User: The target is the MD-2-related lipid-recognition domain-containing protein from Anopheles.

Target sequence: MYKFLLIAALLPAVVFGQTPFRPCSNGAPTPASLNIEGCTALPCTIVSGGGLVARGIGITSPVATPTLEAHLTARLLGLDVGFEIPEDLRDACAVGISGASCPIAAGQTFDYELNYSMELPLVGITVQVEVGLTAADGTDVTCVEIDAAIVG

Starting binder: SMVEQIKRIVEKLKENVEAGKFQAHAAIVINFIEKLISKVKEEIKKAKDNPEEQRELRRLLRELREILRQLQ

In silico complex, binder last:
């Protein structure tokens, strides 16, 4: 009997494909897990013009809603930089949700993918990024915060 | 410290302007720099008992105003 089997059992805590995150300041619910491609530790390295593929997994909506609007806020020194999700990605019912369809029922669980590609200013700077989904009544049904280091 | 964080950001903003990085995003960057100028002015008031910090913050304020001039 060999002890290295116990070492293999201890590895699950370093989950490949999992991205660390913080709840947003507004206290909105978080997904069960987050997967940003290429990011297993913060800050995530984001290449300007290269794209960001972020998946929120296991989102449970606290409210019923006919619509979901995606939002992204980037902050530096607590100041909103003014980045916005492109208009064609804001309707999450049309682009990004899976495992459910709008209208969403209260307590319903689904996943969301944001596939974002845009030339970014502020190369060499790390920003705090919040990404979330807002219901028709203004409730954030989910929101996560990460650190993003912008590279060129 | 807040002063060192602002200094690092101003240095990076200067590098991005000199490299021509803001062309497609000038309006976003201009608006952010205006917010940052307001932040620096507030930090100058908070530093009333620290002349060294006030001097550095006023230098950073001048640099931010110059960046705005170049972008406009």
């Amino acid at each position: 009997m060999y002890k290295f089997l116990l070492i293999a059992a201890l590895l699950p805590a370093v989950v490949f494909g999992q991205t660390p995150f913080r709840p947003c300041s507004n206290g909105a619910p978080t997904p069960a897990s987050l997967n940003i491609e290429g990011c297993t530790a913060l800050p995530c390295t984001i290449v300007s013009g290269g794209g960001l593929v972020a998946r929120g997994i296991g989102i449970t909506s606290p409210v019923a809603t006919p619509t979901l609007e995606a939002h992204l806020t980037a902050r530096l020194l607590g100041l909103d930089v003014g980045f916005e999700i492109p208009e064609d990605l804001r309707d999450a019912c049309a682009v990004g949700i899976s495992g459910a369809s709008c209208p969403i029922a209260a307590g319903q669980t689904f996943d969301y993918e944001l596939n974002y590609s845009m030339e970014l200013p502020l190369v060499g700077i790390t920003v705090q990024v919040e990404v979330g989904l807002t219901a028709a009544d203004g409730t954030d049904v989910t929101c996560v915060e990460i650190d993003a280091a912008i590279v060129g | 410290s807040m002063v060192e964080q602002i200094k690092r950001i101003v240095e990076k903003l200067k590098e991005n302007v000199e490299a021509g990085k803001f062309q497609a995003h000038a309006a976003i960057v201009i608006n952010f720099i205006e917010k940052l100028i307001s932040k620096v002015k507030e930090e100058i008031k908070k530093a009333k008992d620290n002349p060294e910090e006030q001097r550095e913050l006023r230098r950073l304020l001048r640099e931010l105003r110059e960046i705005l001039r170049q972008l406009q």

Expert: Every verdict on binding comes from a predicted interface, so structures and outcomes alike are computed, not measured.

User: What does I6R+F22Y+K35A do to the starting binder?

Expert: Predicted affinity falls sharply, and no reliable bound structure emerges. Originally, the binder's I6 grazes target L77, its loop residue F22 rests on target P121 and L122, and its K35 hydrogen-bonds to the target's D80 backbone. Alanine cannot make that bond, but the three effects are inseparable. The start remains the incumbent.

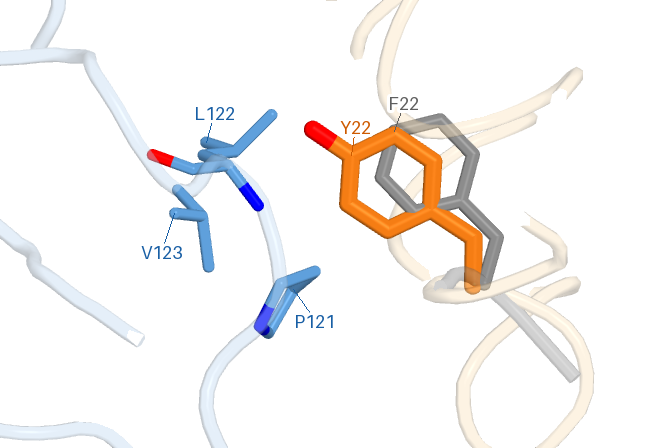
F22Y near target P121, L122 and V123, overlaid on the earlier pose, with the old side chain gray, the new orange and target residues blue. Here and below, any dashes link polar atoms that lie close in one sampled model; the text follows the consensus of the predictions, so the two can differ.

User: How about L13W+F22Y+F32H?

Expert: This is a poorer predicted binder, and it docks differently. Binder W13 reaches target V81 and hydrogen-bonds to its backbone, while Y22 moves to L79. F32, on the binder's second helix, covers target L76, L79 and V81; H32 meets I125 instead. Polar histidine probably suits that greasy patch less well.

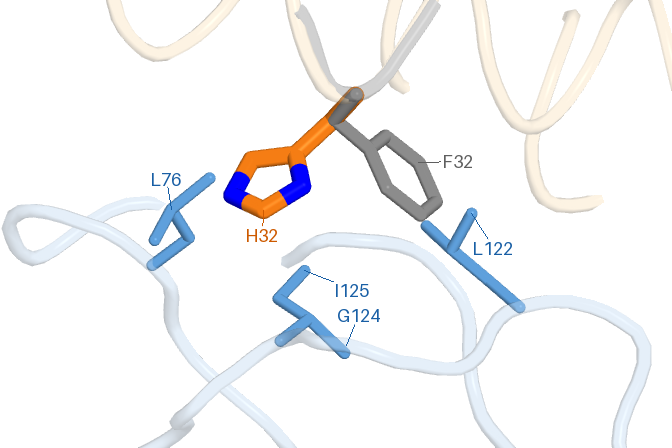
F32H with target L76, L122, G124 and I125, the old binder overlaid on the new pose.

User: And K21R+F22I+I28M?

Expert: Predicted affinity rises, making this the new incumbent. In the binder's loop, R21 lies against target P121 and V123, where lysine has no lasting contact, while I22 keeps P121 but loses L122. On the second helix, M28 adds target G82 and P121 to isoleucine's V81 and F83. Flexible methionine may bridge the two target loops, though no mutation can take sole credit.

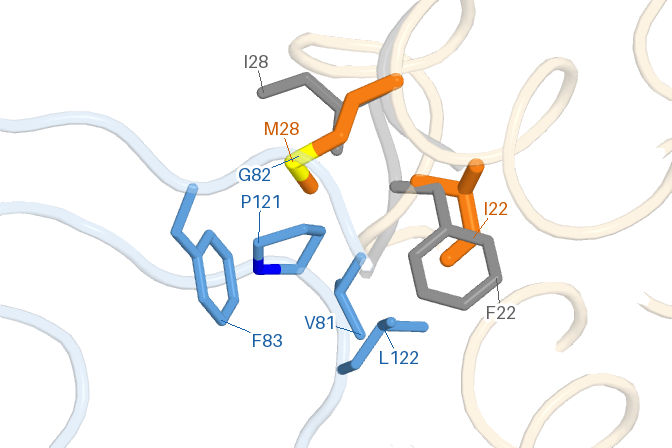
I28M and F22I beside target V81, G82, F83, P121 and L122.

User: What happens with K12H+F32V+L36A?

Expert: It is a much poorer predicted binder, with no dependable pose. In the incumbent, first-helix K12 lies along target G124 and I125, while F32 and L36 both touch target L79. Shrinking those two nonpolar side chains plausibly leaves the target's leucine-rich loop uncovered.

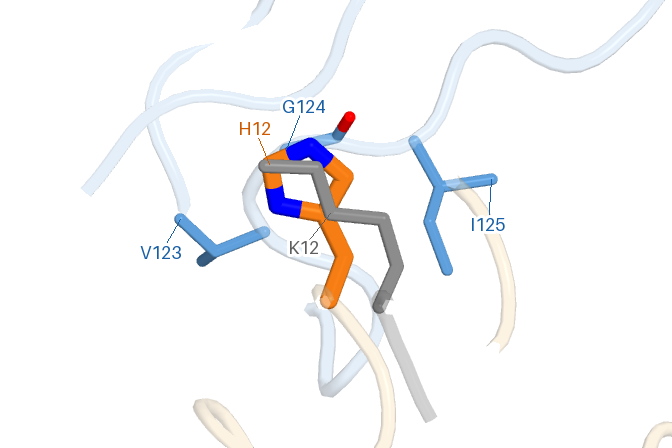
K12H near target V123, G124 and I125.

User: What about Q5E+F32M+K39L?

Expert: Predicted affinity drops. Binder E5 still touches target L77, and L39 keeps L77 and L79, but M32 trades L79 for L122. Elsewhere, binder I22 loses P121 and M28 loses G82. Methionine is nonpolar, yet may not seat the helix as a flat ring does.

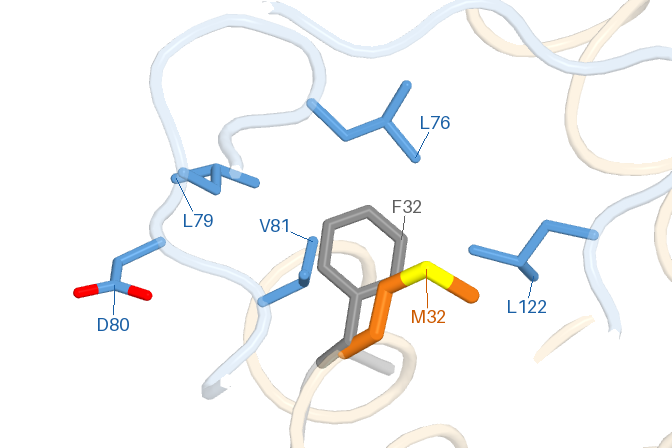
F32M among target L76, L79, D80, V81 and L122.

User: How does L13H+F32L+K39I fare?

Expert: Its predicted affinity is far lower. Binder H13 loses leucine's faint touch on target L122, L32 keeps only L76 of phenylalanine's three partners, and I39 loses L77. Binder R8 and N16 gain hydrogen bonds to the target backbone, but these apparently cannot offset the thinner nonpolar packing.

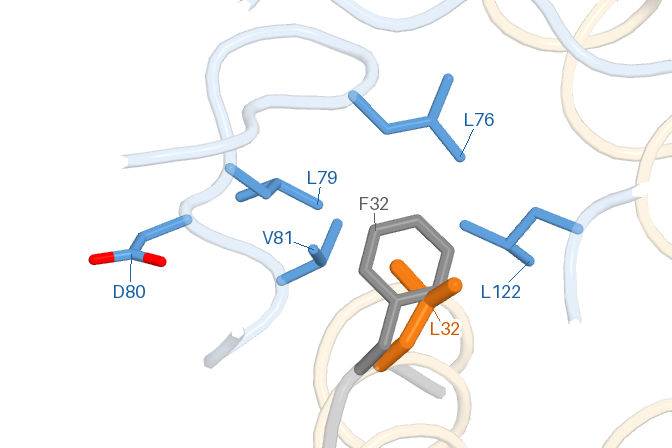
F32L with target L76, L79, D80, V81 and L122.

User: And K12N+M28Y+F32V?

Expert: The result is a far poorer predicted binder. Binder N12 and Y28 add hydrogen bonds to the backbone of target G124 and V81, respectively. However, Y28 gives up G82 and F83, V32 reaches only V81, and binder H25 loses its bond to the E119 backbone. Here too, lost packing seems to outweigh new bonds.

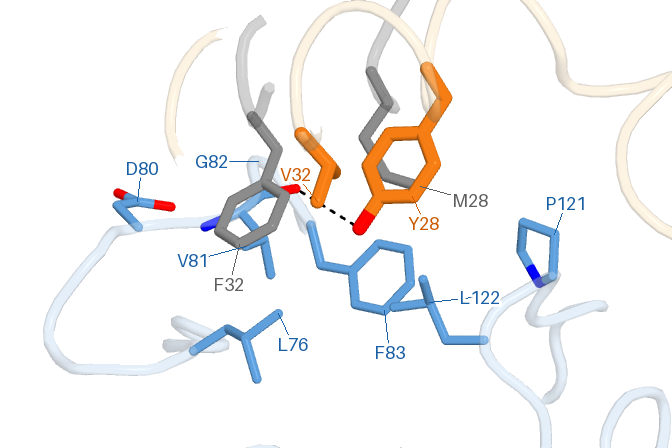
M28Y and F32V near target L76, V81, G82, F83 and P121.

User: What comes of K12A+H25F+M28Q?

Expert: Predicted affinity declines. Binder A12 keeps target I125 but loses G124. In the loop, F25 touches E119 and P121 but cannot form histidine's hydrogen bond to the E119 backbone. Q28 retains only G82, suggesting that an amide is a poor substitute for methionine on this nonpolar surface.

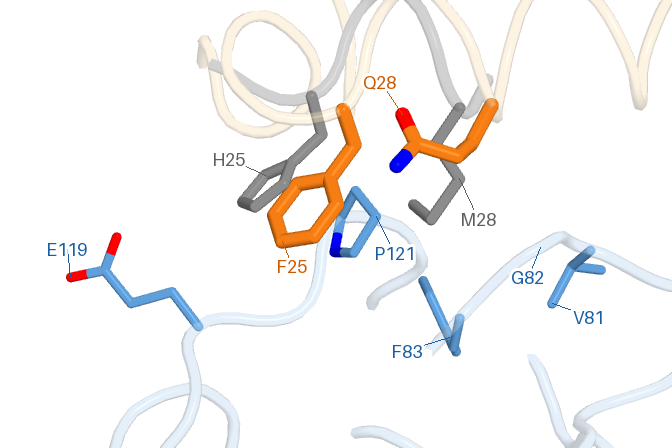
H25F and M28Q beside target V81, G82, F83, E119 and P121.

User: How about N16W+R21Y+K35N?

Expert: Predicted affinity falls steeply. On the binder's first helix, W16 still covers target P121, L122 and V123, but lacks asparagine's hydrogen bond to the V123 backbone. Y21 finds no stable partner, and the shorter N35 only brushes L79 and D80, without lysine's backbone bond. Those missing bonds may have helped position the binder.

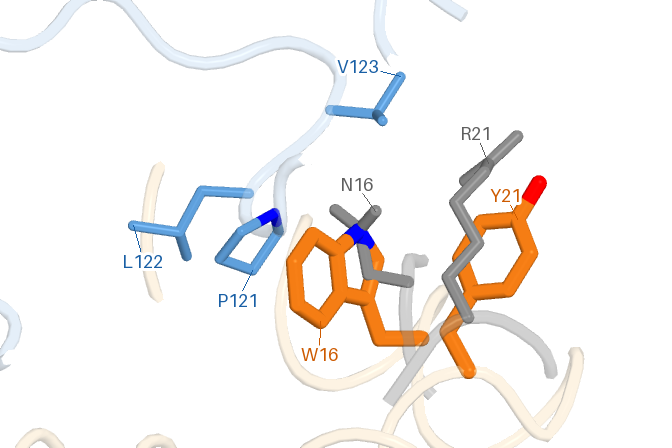
N16W and R21Y near target P121, L122 and V123.

User: What does M2Q+F32D+K39E do?

Expert: It gives a much poorer predicted binder that has no trustworthy placement. The incumbent's M2 and K39 touch target L77, and its F32 covers L76, L79 and V81. Burying aspartate there would be costly, and both new acids might repel target D80.

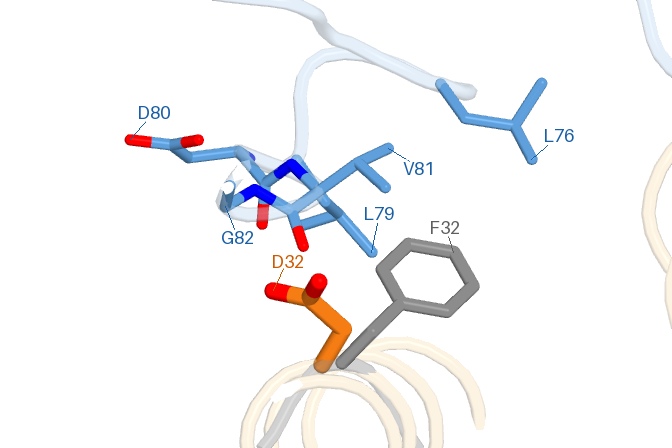
F32D overlaid on the earlier pose, near target L76, L79, D80 and V81.

User: And M2F+K12G+R21Q?

Expert: Predicted affinity drops a long way. Binder F2 preserves contact with target L77, although K39 loses it. G12 hardly reaches I125 and leaves G124, while Q21 only skims P121 and V123. The long stems of lysine and arginine probably supply useful packing, and glycine may also loosen the helix.

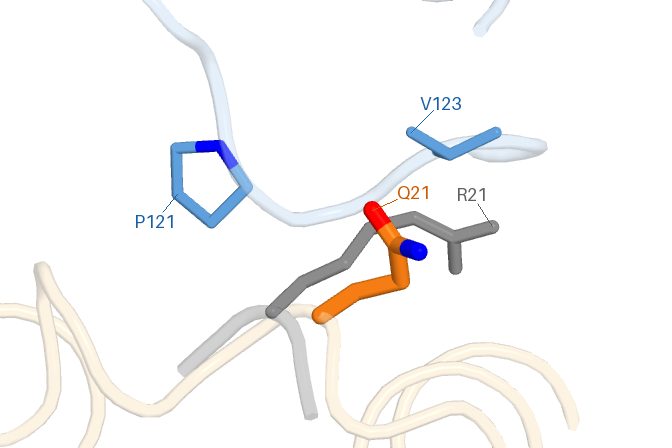
R21Q beside target P121 and V123.

User: What about V29I+L36K+K39Q?

Expert: This is a far poorer predicted binder, and its docking is unresolved. In the incumbent, V29 touches target P121, L36 touches L79, and K39 spans L77 and L79. Isoleucine is a modest change, so the charge replacing L36 is a likelier culprit, though that is an inference.

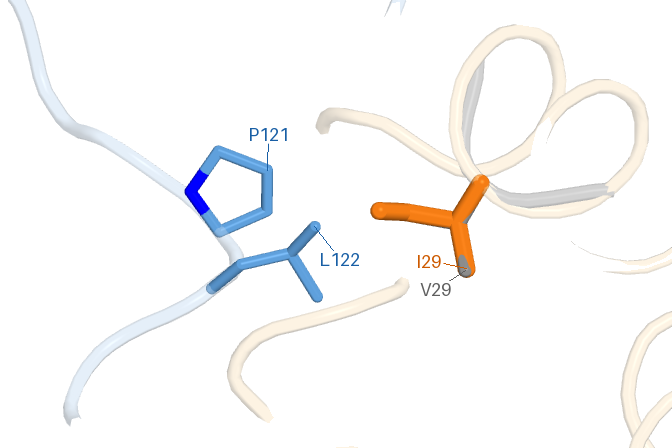
V29I overlaid on the earlier pose, near target P121 and L122.

User: How does K12R+M28L+V29A compare?

Expert: Predicted affinity goes down. Binder R12 keeps lysine's contacts and adds a hydrogen bond to the target's G124 backbone. But L28 loses V81 and P121, and both A29 and R21 come away from P121. Shorter side chains seem to leave that target proline poorly covered.

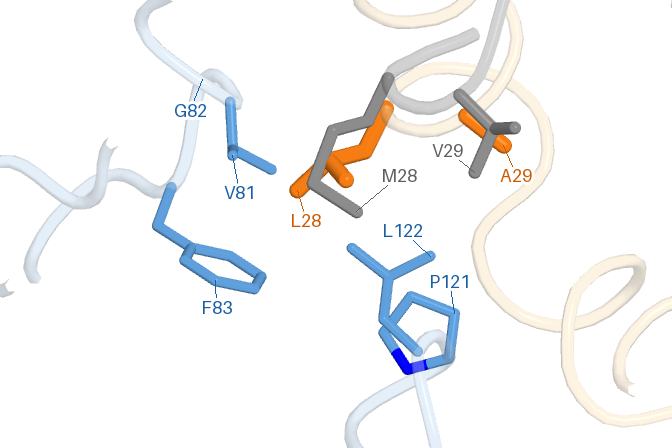
M28L and V29A with target V81, G82, F83, P121 and L122.

User: And R21K+I22K+L36E?

Expert: Predicted affinity plunges, with no credible complex. The incumbent's R21 and I22 lie against target P121, and its L36 against L79. Swapping two nonpolar side chains for charged ones probably disrupts packing on both target loops.

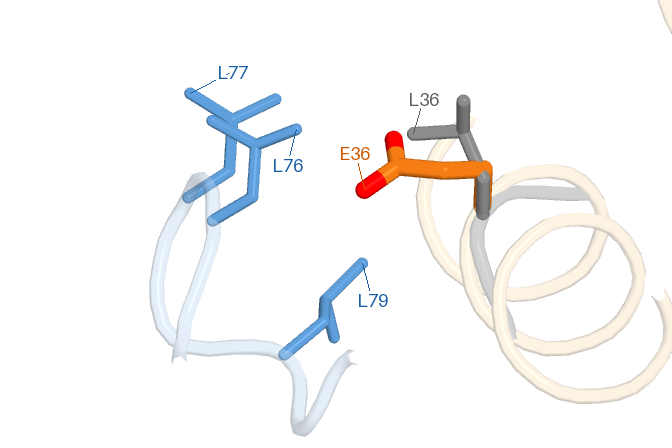
L36E overlaid on the earlier pose, near target L76, L77 and L79.

User: What happens with I9V+V29M+E34R?

Expert: It is a better predicted binder and becomes the incumbent. Binder V9 keeps isoleucine's contacts with target L76 and L77, while M29 extends from P121 to L122. Binder N16 gains a hydrogen bond to the L122 backbone, though R21 and I22 lose P121 and M2 loses L77. Position 34 has no lasting target contact either way. Methionine's reach may help, but it is not tested alone.

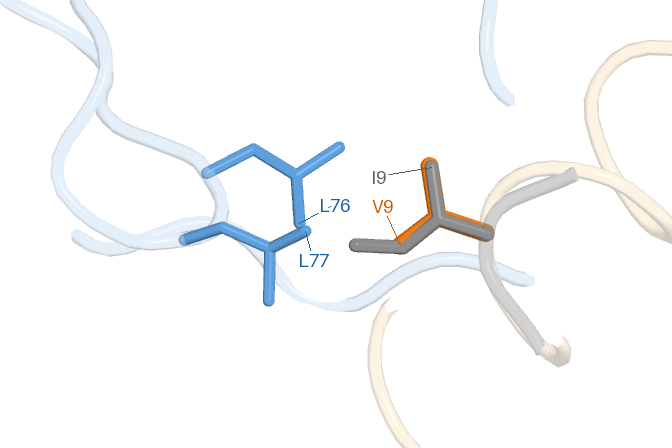
I9V beside target L76 and L77.

User: How about R21M+L36V+K39E?

Expert: Predicted affinity falls. Binder M21 touches target P121 in place of V123, V36 shifts from L79 to L77, and E39 leaves L77 and scarcely meets L79. Binder K35 also loses L79, so poorer coverage of that leucine is a plausible cause.

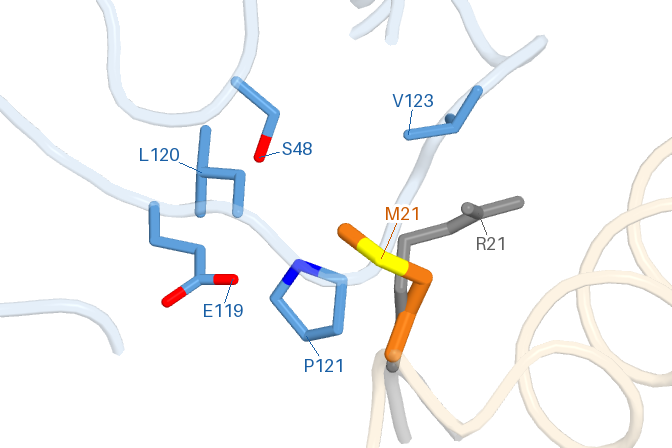
R21M near target E119, L120, P121 and V123.

User: What does L13H+M29K+K35Y give?

Expert: A much poorer predicted binder, for which no convincing pose appears. The incumbent's L13 grazes target L122, its M29 covers P121 and L122, and its K35 touches L79 and bonds to the D80 backbone. Lysine at 29 would bring charge onto a nonpolar surface, and tyrosine may not reproduce that bond.

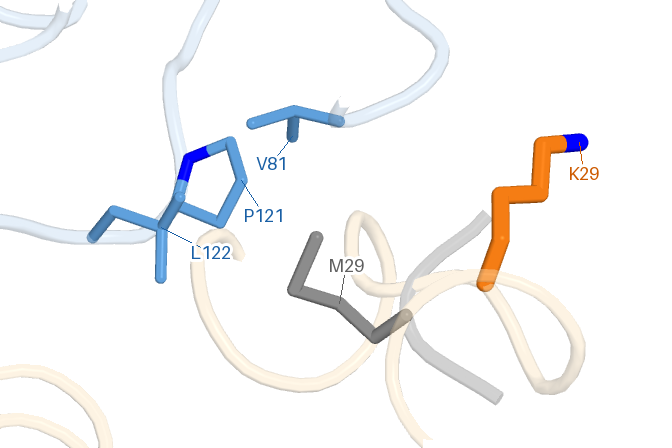
M29K overlaid on the earlier pose, near target V81, P121 and L122.

User: And Q5I+F32W+K39P?

Expert: Predicted affinity is greatly reduced, and the binder's placement is uncertain. The incumbent's Q5, F32 and K39 all touch the target loop running from L76 to V81. Proline could distort the second helix and tryptophan could crowd the site, but neither effect is isolated.

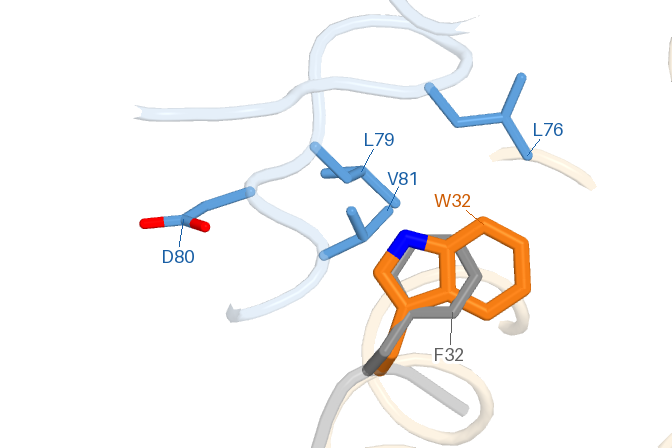
F32W near target L76, L79, D80 and V81.

User: What about N16D+M28A+F32L?

Expert: This design is a far poorer predicted binder. Binder D16 keeps the hydrogen bond to the target's L122 backbone but loses the one to V123. A28 touches only G82, and L32 exchanges L76 for L122. Much of the packing between the target loops disappears, which likely contributes.

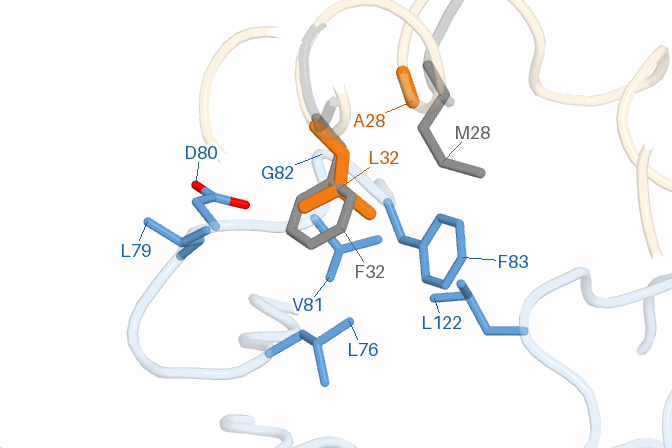
F32L and M28A among target L76, L79, V81, G82, F83 and L122.

User: Which design comes out best?

Expert: The one carrying K21R+F22I+I28M and I9V+V29M+E34R. It is a far better predicted binder than the start, with a confidently modelled interface.

Its sequence: SMVEQIKRVVEKLKENVEAGRIQAHAAMMINFIRKLISKVKEEIKKAKDNPEEQRELRRLLRELREILRQLQ

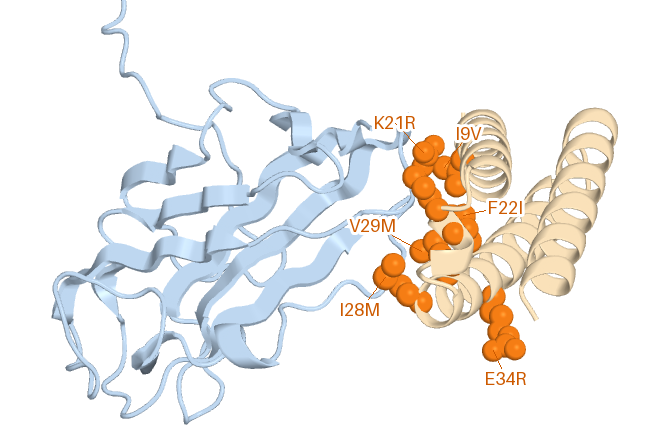
The final complex, with the target pale blue, the binder pale orange and side chains that differ from the start as orange spheres.

User: What does this target want from a binder?

Expert: The predictions favor broad nonpolar coverage of two target loops. On the binder's second helix, that means phenylalanine at 32 against target L76, L79 and V81, leucine at 36 against L79, and long, flexible methionines at 28 and 29, together spanning V81 to F83, P121 and L122. On the first helix, V9 covers target L76 and L77, with Q5 also on L77.

Around this core, they favor hydrogen bonds to the target backbone: binder N16 to L122 and V123, H25 to E119, and K35 to D80. Long side chains suit the rim, with binder K12 on target G124 and I125, R21 on V123, and K39 on L77 and L79.

They disfavor shrinking binder positions 28, 29, 32 or 36, putting charge in that core, placing glycine or proline in the helices, and trading packing for extra hydrogen bonds. Every design that replaces F32 or L36 is a poorer predicted binder, but mutations always come in groups, so each position's preference remains an inference.